The target is 4-hydroxybenzoyl-CoA thioesterase from Alphaproteobacteria, or possibly one domain of it. Its sequence is: MFKNTIKIPVEWGHCDPARIVFYPNYFSWFDQATRHLFDKAGLSYDIMHNEYKTLGFPLVDAQAEFISPTLFGDEIEVTSHISKWWRKTIEVSHEITNDGKTAVKGKEIRVWAVTDPDNPRKLKTKLIPEEFKLKFEKINTTV

The site pairs an exposed strand edge with a neighbouring aromatic patch. An 86-residue minibinder lays its second strand along the edge, rests its second helix on the patch, and reaches further with the following loop. The binder starts as: GSRVLIIFIFFNGRLTIRARKMTDDDERRIKSLKPVPPPPALLAFRRFLINGFLPFFLDGDDDDVSESAYEEEDGDKLTLVVVVSS

Co-folded model of the target and the binder:
Amino acid sequence: MFKNTIKIPVEWGHCDPARIVFYPNYFSWFDQATRHLFDKAGLSYDIMHNEYKTLGFPLVDAQAEFISPTLFGDEIEVTSHISKWWRKTIEVSHEITNDGKTAVKGKEIRVWAVTDPDNPRKLKTKLIPEEFKLKFEKINTTV
Amino acid sequence: GSRVLIIFIFFNGRLTIRARKMTDDDERRIKSLKPVPPPPALLAFRRFLINGFLPFFLDGDDDDVSESAYEEEDGDKLTLVVVVSS
């Protein structure tokens, strides 16, 4: 299964006054981890934009289960993979570990989209090109 | 306009947070819930949604976004539903 892991040092600015990570930062880290997953696959956002003419996979549904807190000074790992492919959408699953123990589980649902030519502040959803999915699946089988 | 739900579920010592587009079924269900003031900490999640999520579903910017909150208690399960609108 094709996965990527990023390491994130928990810094002062990530935390509330109790030195516990303020929860929206986990969602920011999931978004960051998704970008790195595609970078590792050789299907960066630059490639999606320039070769596939898409804005990438904008987020449409995000979920996190908080199992234990993480604190200032911890170094966490975010491990990510694509867990489901649909016609227009994907599910990206994330697991955050701290000292080898699961602290947070995340899931994102993201949609293949382009800019609406009549309104650049709006998106238009499109089918994921089969060639894009096949290229990703080839990487998955060679790892 | 468009509306997004942020749902907080507190159950068995665990918190789950989900954000998604509001449906017509959600609107009907929310009418039966107890309104509560939105907690201030939820406003920081609003910035994340606006920058990466809400522009897809909402046409406004940060100044045009409003929030309302509702709660439901079912035994040991507490659900807080925040509706974000523009």

Every structure and outcome here is a computed prediction, not a laboratory measurement. Each variant is made from the reference, the best design so far, and its substitutions carry forward only if it scores higher. Substituted residues are always the binder's.

## Positions 27 and 52

What happens with aspartate in place of Glu27, which has no lasting target contact, and lysine in place of Gly52, which grazes the target's Leu59 from the second helix?

The pair is predicted to strengthen binding, giving a new reference. Asp27 stays clear, while Lys52 forms a salt bridge with the target's Asp31 and a backbone hydrogen bond with its Leu59. The binder's Leu54 gains the target's Pro58, though a loop salt bridge to the target's Lys122 is lost. Pairing lysine with a previously unmet carboxylate is the likelier benefit, but it is not tested alone.

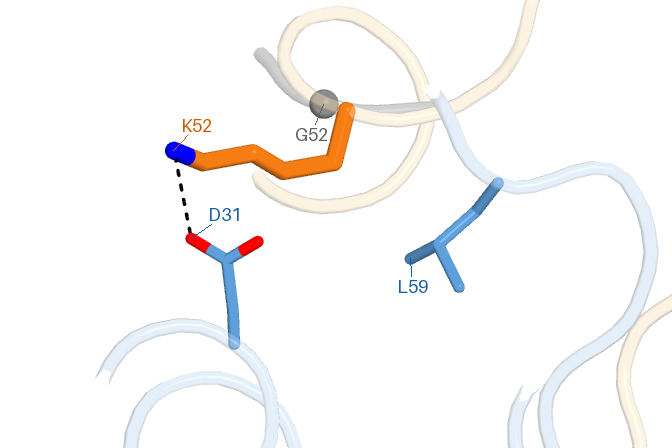
Lysine in place of Gly52 beside the target's Asp31 and Leu59, with the old residue gray, the new orange and the target's blue. These views use one predicted model apiece and draw its polar contacts as dashes; a bond that most other predictions lack is treated as absent in the text.

## Positions 15 and 18

On the second strand, Leu15 touches the target's Phe66 and hydrogen-bonds to its backbone, while Arg18 forms a salt bridge with the target's Asp61 and lies against its Gln63. How do methionine in place of Leu15 and asparagine in place of Arg18 fare?

They score far below the reference, with no reliable placement on the target. Short, neutral asparagine cannot make a salt bridge, which may explain part of the loss.

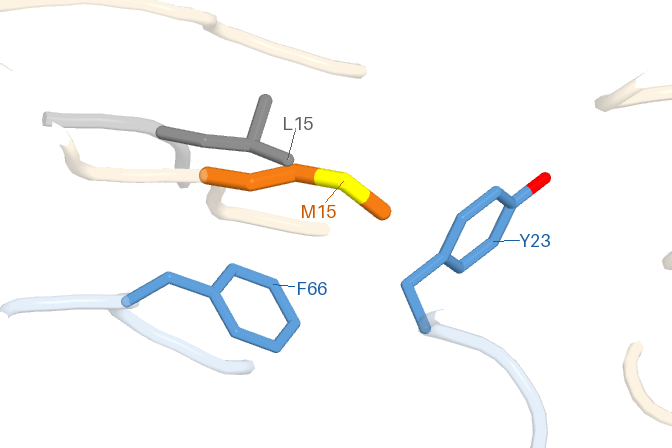
Methionine in place of Leu15, overlaid on the earlier pose near the target's Tyr23 and Phe66.

## Positions 14, 21 and 53

What about tryptophan in place of Arg14, glutamate in place of Lys21 and tyrosine in place of Phe53? Arg14 pairs with the target's Glu65 and touches its Ile67, Lys21 brushes its Val60, and the loop residue Phe53 covers its Leu59 through Ala62.

This is predicted to weaken binding greatly, and the pose becomes uncertain. Removing positive charges beside an acidic target strand could be responsible, as could adding a hydroxyl to a closely packed ring.

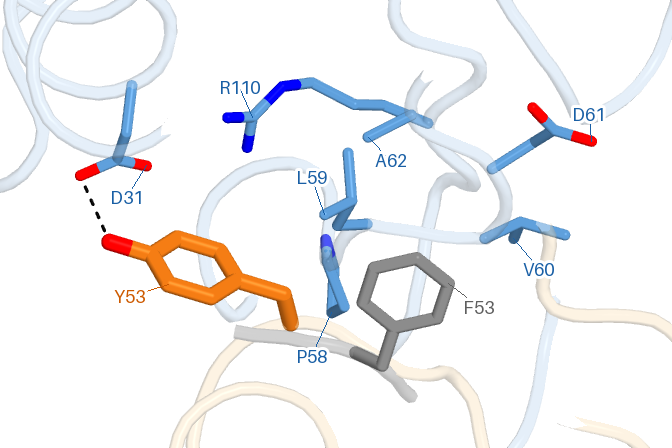
Tyrosine in place of Phe53, with the target's Pro58 through Ala62, Asp31 and Arg110.

## Positions 18 and 19

Arg18 meets the target's Asp61 and Gln63, and Ala19 shares a backbone hydrogen bond with its Ala62. What follows from leucine in place of Arg18 and tyrosine in place of Ala19?

The pair is expected to hurt badly, leaving no dependable pose. Leucine gives up the salt bridge, and tyrosine may be awkwardly large where the strands meet.

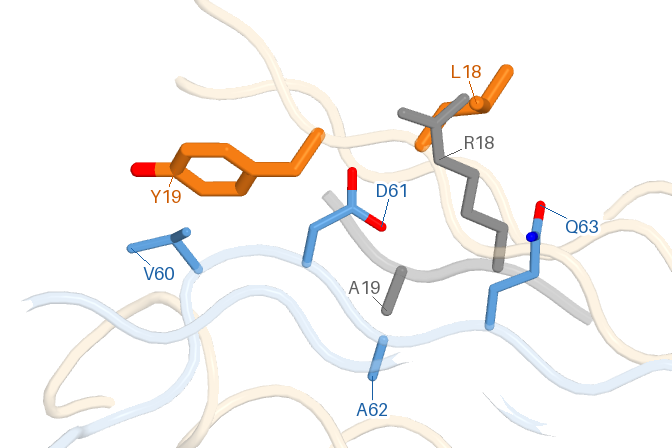
Leucine in place of Arg18 and tyrosine in place of Ala19, overlaid on the earlier pose beside the target's Val60 through Gln63.

## Positions 45, 57 and 61

What comes of tyrosine in place of Phe45, asparagine in place of Phe57 and asparagine in place of the binder's Asp61? Phe45 rests on the target's Tyr23, Pro24 and Phe27; the other two, in the loop, lack stable contacts.

The variant scores below the reference and cannot be placed with confidence. One plausible cost is burying tyrosine's hydroxyl in a largely nonpolar patch.

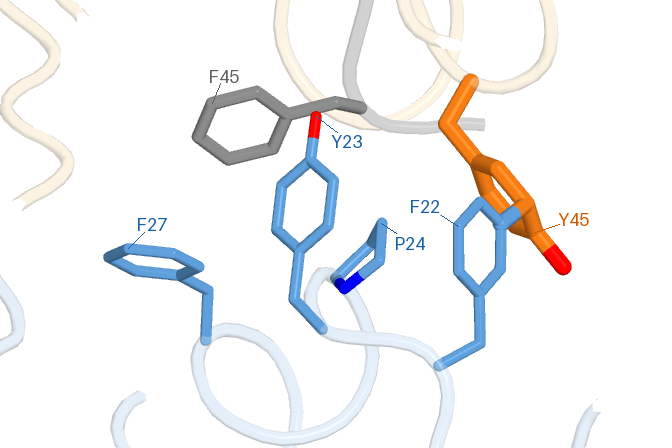
Tyrosine in place of Phe45 among the target's Phe22, Tyr23, Pro24 and Phe27.

## Positions 42 and 53

Leu42, on the second helix, only skims the target's Tyr23, whereas Phe53 spans its Leu59 through Ala62. How does the design respond to methionine in place of Leu42 and glutamate in place of Phe53?

The combination is predicted to be harmful, and its pose is unresolved. Glutamate would put a negative charge against nonpolar residues and near the target's Asp61, making it the likelier cause.

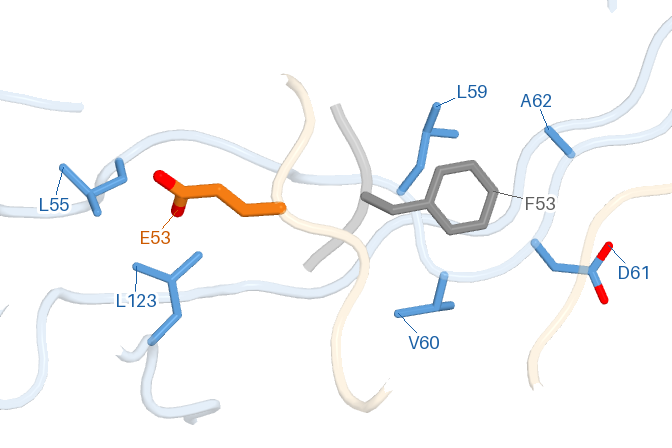
Glutamate in place of Phe53, overlaid on the earlier pose near the target's Leu59 through Ala62.

## Positions 8, 18 and 53

What is the effect of tryptophan in place of Phe8, lysine in place of Arg18 and tryptophan in place of Phe53? Phe8 reaches the target's Tyr23 from the first strand, Arg18 pairs with its Asp61, and Phe53 lies along its Leu59 through Ala62.

Predicted binding weakens sharply, with no trustworthy pose. Each substitution keeps its chemical class, which suggests that shape matters at one or more of these positions.

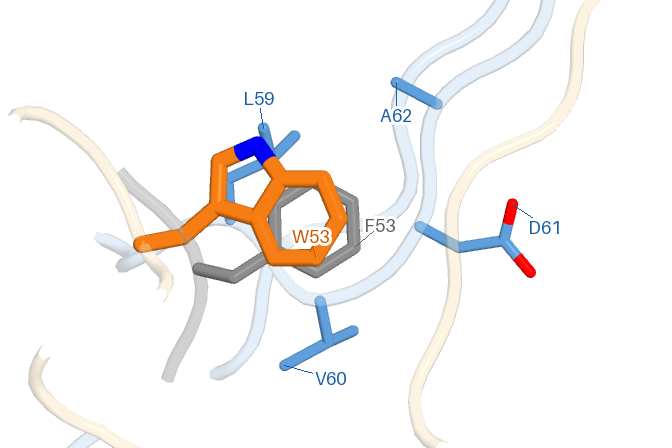
Tryptophan in place of Phe53 beside the target's Leu59 through Ala62.

## Positions 45, 53 and 57

Phe45 sits on the target's Tyr23, Pro24 and Phe27, Phe53 covers its strand edge, and Phe57 has no lasting contact. What results from tryptophan in place of Phe45, valine in place of Phe53 and isoleucine in place of Phe57?

This variant scores far below the reference and finds no clear placement. All three remain hydrophobic, but tryptophan may overfill its space while valine covers too little.

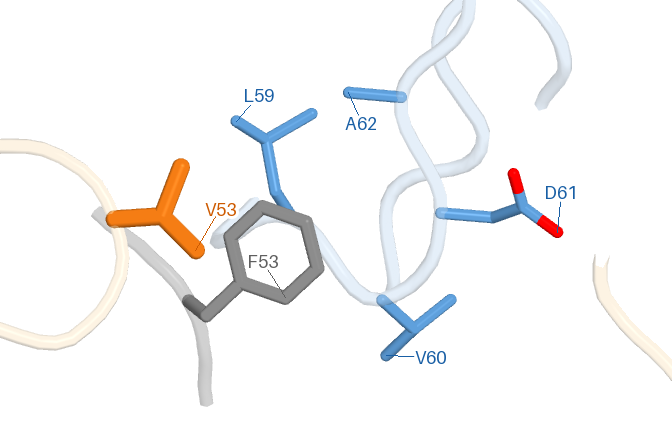
Valine in place of Phe53, overlaid on the earlier pose by the target's Leu59 through Ala62.

## Positions 19, 42 and 54

How do lysine in place of Ala19, phenylalanine in place of Leu42 and glutamine in place of Leu54 perform? Ala19 pairs with the backbone of the target's Ala62, and Leu42 grazes its Tyr23. Leu54, in the loop, nestles among its Pro58, Val60, Val111 and Leu123 and hydrogen-bonds to its Leu59 backbone.

They are expected to hurt greatly, and the pose is unreliable. A polar amide probably suits Leu54's greasy surroundings poorly, though the other substitutions add bulk that could also interfere.

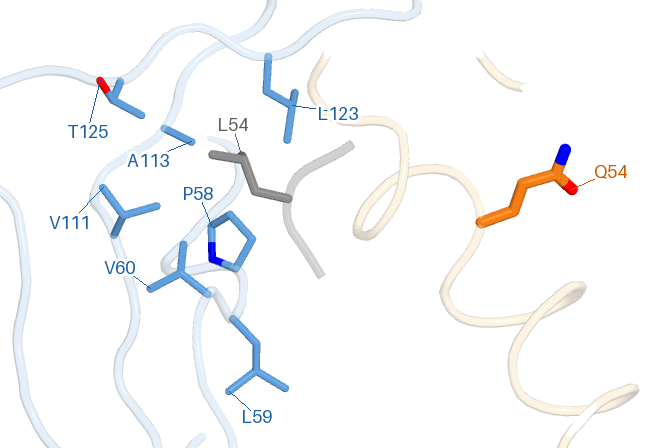
Glutamine in place of Leu54, overlaid on the earlier pose among the target's Pro58, Val60, Val111 and Leu123.

## Positions 14, 55 and 61

Arg14 meets the target's Glu65 and Ile67, while the binder's Pro55 and Asp61 make no steady contact. What happens with glutamate in place of Arg14, isoleucine in place of Pro55 and tyrosine in place of Asp61?

The set is predicted to be very harmful, with no convincing pose. Reversing the charge likely turns attraction to the target's Glu65 into repulsion, and losing proline may loosen the loop.

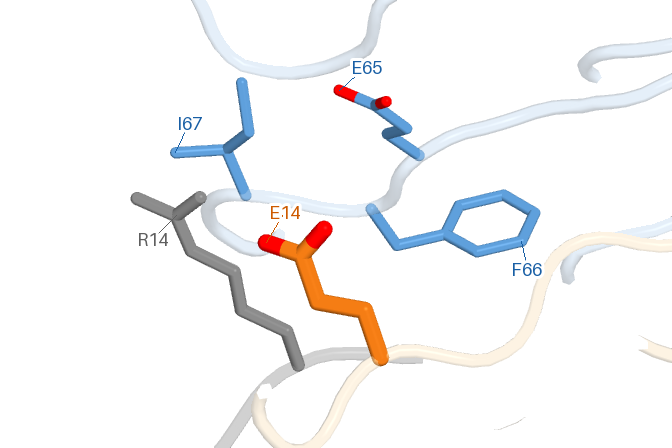
Glutamate in place of Arg14 beside the target's Glu65, Phe66 and Ile67.

## Positions 17, 18 and 55

What about threonine in place of Ile17, alanine in place of Arg18 and methionine in place of Pro55? Ile17 fits against the target's Tyr23, Phe27 and Phe66 and hydrogen-bonds to its Ala64 backbone. Arg18 meets its Asp61 and Gln63, and Pro55 has no stable contact.

The variant falls far below the reference in score, and its placement is uncertain. The strand probably suffers from losing both nonpolar bulk and a salt bridge.

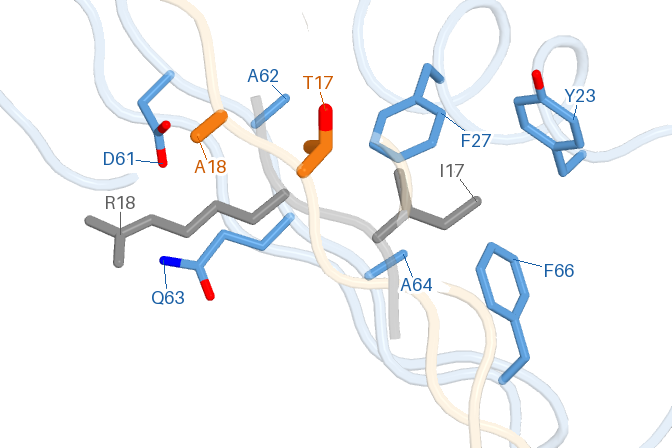
Threonine in place of Ile17 and alanine in place of Arg18, with the target's Tyr23, Phe27, Asp61 and Phe66.

## Positions 41 and 58

Ala41, on the second helix, touches the target's Phe22, and Leu58, in the loop, has no lasting contact. What do serine in place of Ala41 and phenylalanine in place of Leu58 do?

They are expected to help, and both join the reference. Ser41 still touches the target's Phe22, Phe58 reaches its Leu55, Arg121 and Leu123, and the binder's Thr16 now meets its Gln63. The added packing may contribute, but serine's share cannot be separated.

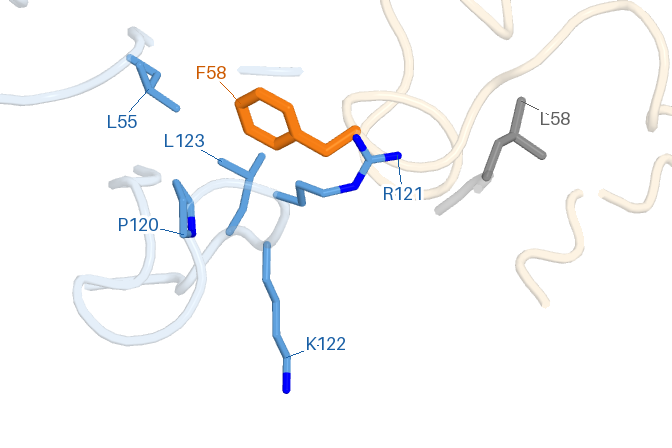
Phenylalanine in place of Leu58 near the target's Leu55, Arg121 and Leu123, with the old binder overlaid on the new pose.

## Positions 4, 50 and 57

What follows from isoleucine in place of Val4, leucine in place of Ile50 and leucine in place of Phe57? Only Phe57 contacts the target in the current reference, at Leu123.

This variant scores above the reference and replaces it. Ile4 and Leu50 remain off the interface, while Leu57 touches both Leu123 and Pro58 of the target. Leucine may fit there better than a flat ring, although the other two could help by adjusting the binder's own packing.

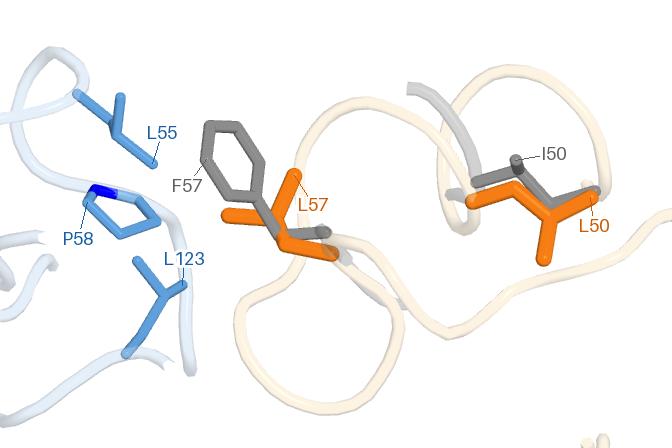
Leucine in place of both Phe57 and Ile50, with the target's Leu55, Pro58 and Leu123.

## Positions 14, 52 and 54

Arg14 and Lys52 form salt bridges with the target's Glu65 and Asp31, respectively, and Leu54 rests among its Pro58, Val60 and Leu123. How do proline in place of Arg14, tyrosine in place of Lys52 and arginine in place of Leu54 fare?

Together they are predicted to weaken binding severely, and no firm pose emerges. The lost salt bridges, a proline in a strand and a charge in a nonpolar cluster are all plausible causes.

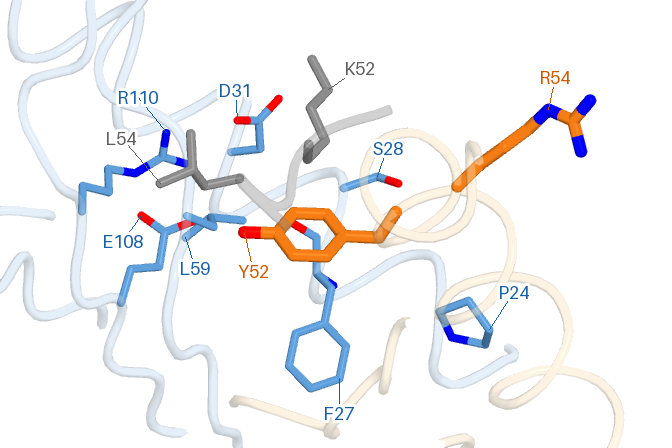
Tyrosine in place of Lys52 and arginine in place of Leu54, overlaid on the earlier pose near the target's Phe27, Asp31 and Leu59.

## Positions 7, 58 and 61

What comes of leucine in place of Ile7, glutamine in place of Phe58 and asparagine in place of the binder's Asp61? Phe58 now lies against the target's Leu55, Thr115, Arg121 and Leu123; the others have no steady contact.

The trio is predicted to be helpful and becomes the reference. Gln58 merely brushes the target's Arg121, and Leu7 and Asn61 stay clear. Elsewhere, Ser41 gains packing and a hydrogen bond with the target's Tyr23, and Leu54 regains its Val111. The substituted residues' contacts do not explain the gain, but the ring at 58 appears dispensable.

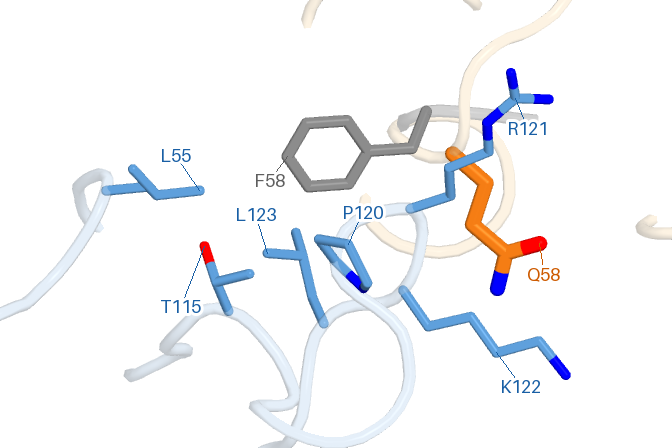
Glutamine in place of Phe58 near the target's Leu55, Thr115, Arg121 and Leu123.

## Positions 53 and 57

Phe53 covers the target's Leu59 through Ala62, and Leu57 touches its Pro58 and Leu123. What is the effect of leucine in place of Phe53 and tryptophan in place of Leu57?

The pair is expected to hurt considerably. Leu53 reaches only the target's Leu59 and Val60, and Trp57 trades its Pro58 for its Leu55. Ser41 loses the target's Tyr23, and Lys52 loses its backbone hydrogen bond. A poorer fit in the loop seems to unsettle the helix too.

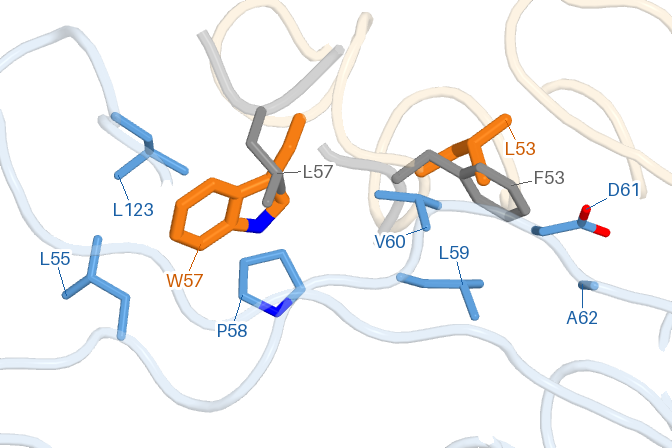
Leucine in place of Phe53 and tryptophan in place of Leu57, with the target's Leu55, Pro58 through Ala62, and Leu123.

## Positions 8 and 41

What happens with proline in place of Phe8 and asparagine in place of Ser41? Both touch the target's Tyr23; Ser41 also hydrogen-bonds to it and meets the target's Phe22.

The variant scores far below the reference. Pro8 has no lasting contact, and Asn41 keeps only the target's Phe22. Losing this hold on the target's Tyr23 is a likely cause, and proline may also distort the first strand.

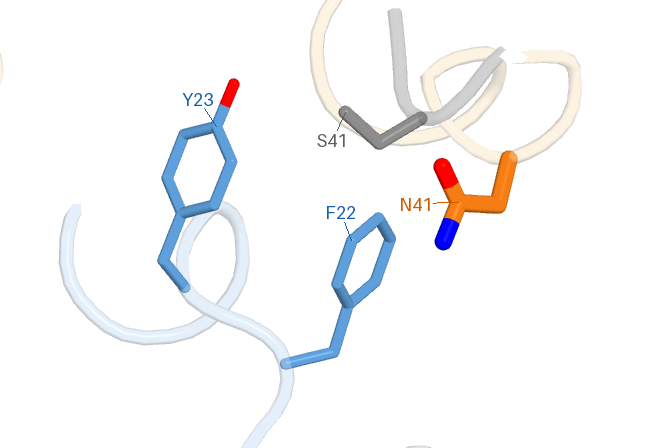
Asparagine in place of Ser41 beside the target's Phe22 and Tyr23.

## Positions 19 and 45

Ala19 pairs with the backbone of the target's Ala62, and Phe45 rests on its Tyr23, Pro24 and Phe27. What results from tyrosine in place of Ala19 and methionine in place of Phe45?

A large loss of binding is predicted. Tyr19 keeps the backbone bond and reaches the target's Phe27, which Met45 no longer touches. Thr16 loses the target's Gln63, and Ser41 its Tyr23. Tyrosine may push strand and helix out of position, or methionine may be a poor stand-in for the ring.

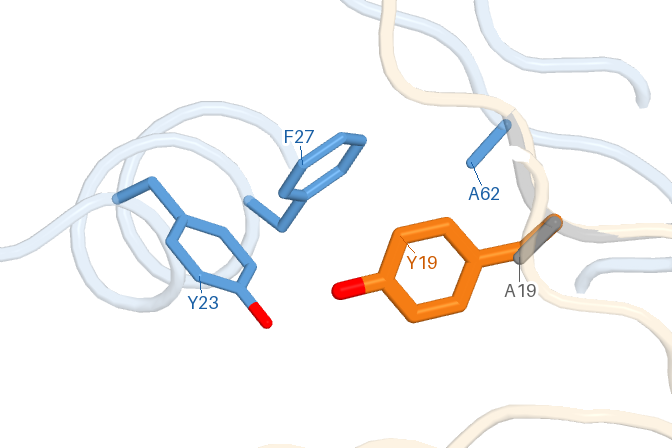
Tyrosine in place of Ala19 near the target's Tyr23, Phe27 and Ala62.

## What the predictions favor

The best design carries Ile4, Leu7, Asp27, Ser41, Leu50, Lys52, Leu57, Gln58 and Asn61. It scores far above the start, with a confidently predicted interface. Its sequence is: GSRILILFIFFNGRLTIRARKMTDDDDRRIKSLKPVPPPPSLLAFRRFLLNKFLPFLQDGNDDDVSESAYEEEDGDKLTLVVVVSS

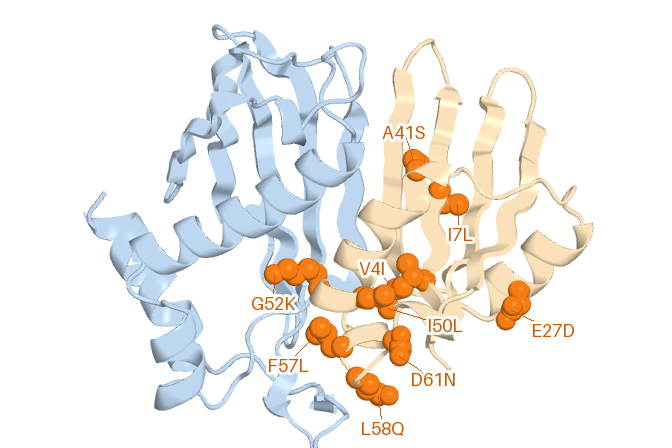
The final complex, with the target pale blue, the binder pale orange and side chains that differ from the start as orange spheres.

Because substitutions always came in groups, each preference is an inference. Along the target's edge from Val60 to Phe66, the predictions favor a binder strand paired through its backbone, with small Ala19 and with Arg14 and Arg18 facing the target's Glu65 and Asp61. Over the target's aromatic patch they favor the binder's hydrophobic Phe8, Ile17, Phe45 and Phe48, with Ser41 offering a small hydrogen-bonding group to the target's Tyr23. The binder's Lys52 supplies a positive partner for the target's Asp31.

In the binder's loop, they favor phenylalanine at 53, where every replacement came in a lower-scoring variant, and leucines at 54 and 57 against the target's Pro58 and Leu123. Position 58 accepts a polar residue. They weigh against removing the positive charges, placing polar groups at 17, 53 or 54, resizing the rings at 45 and 53, adding bulk at 19, and putting proline in the strands.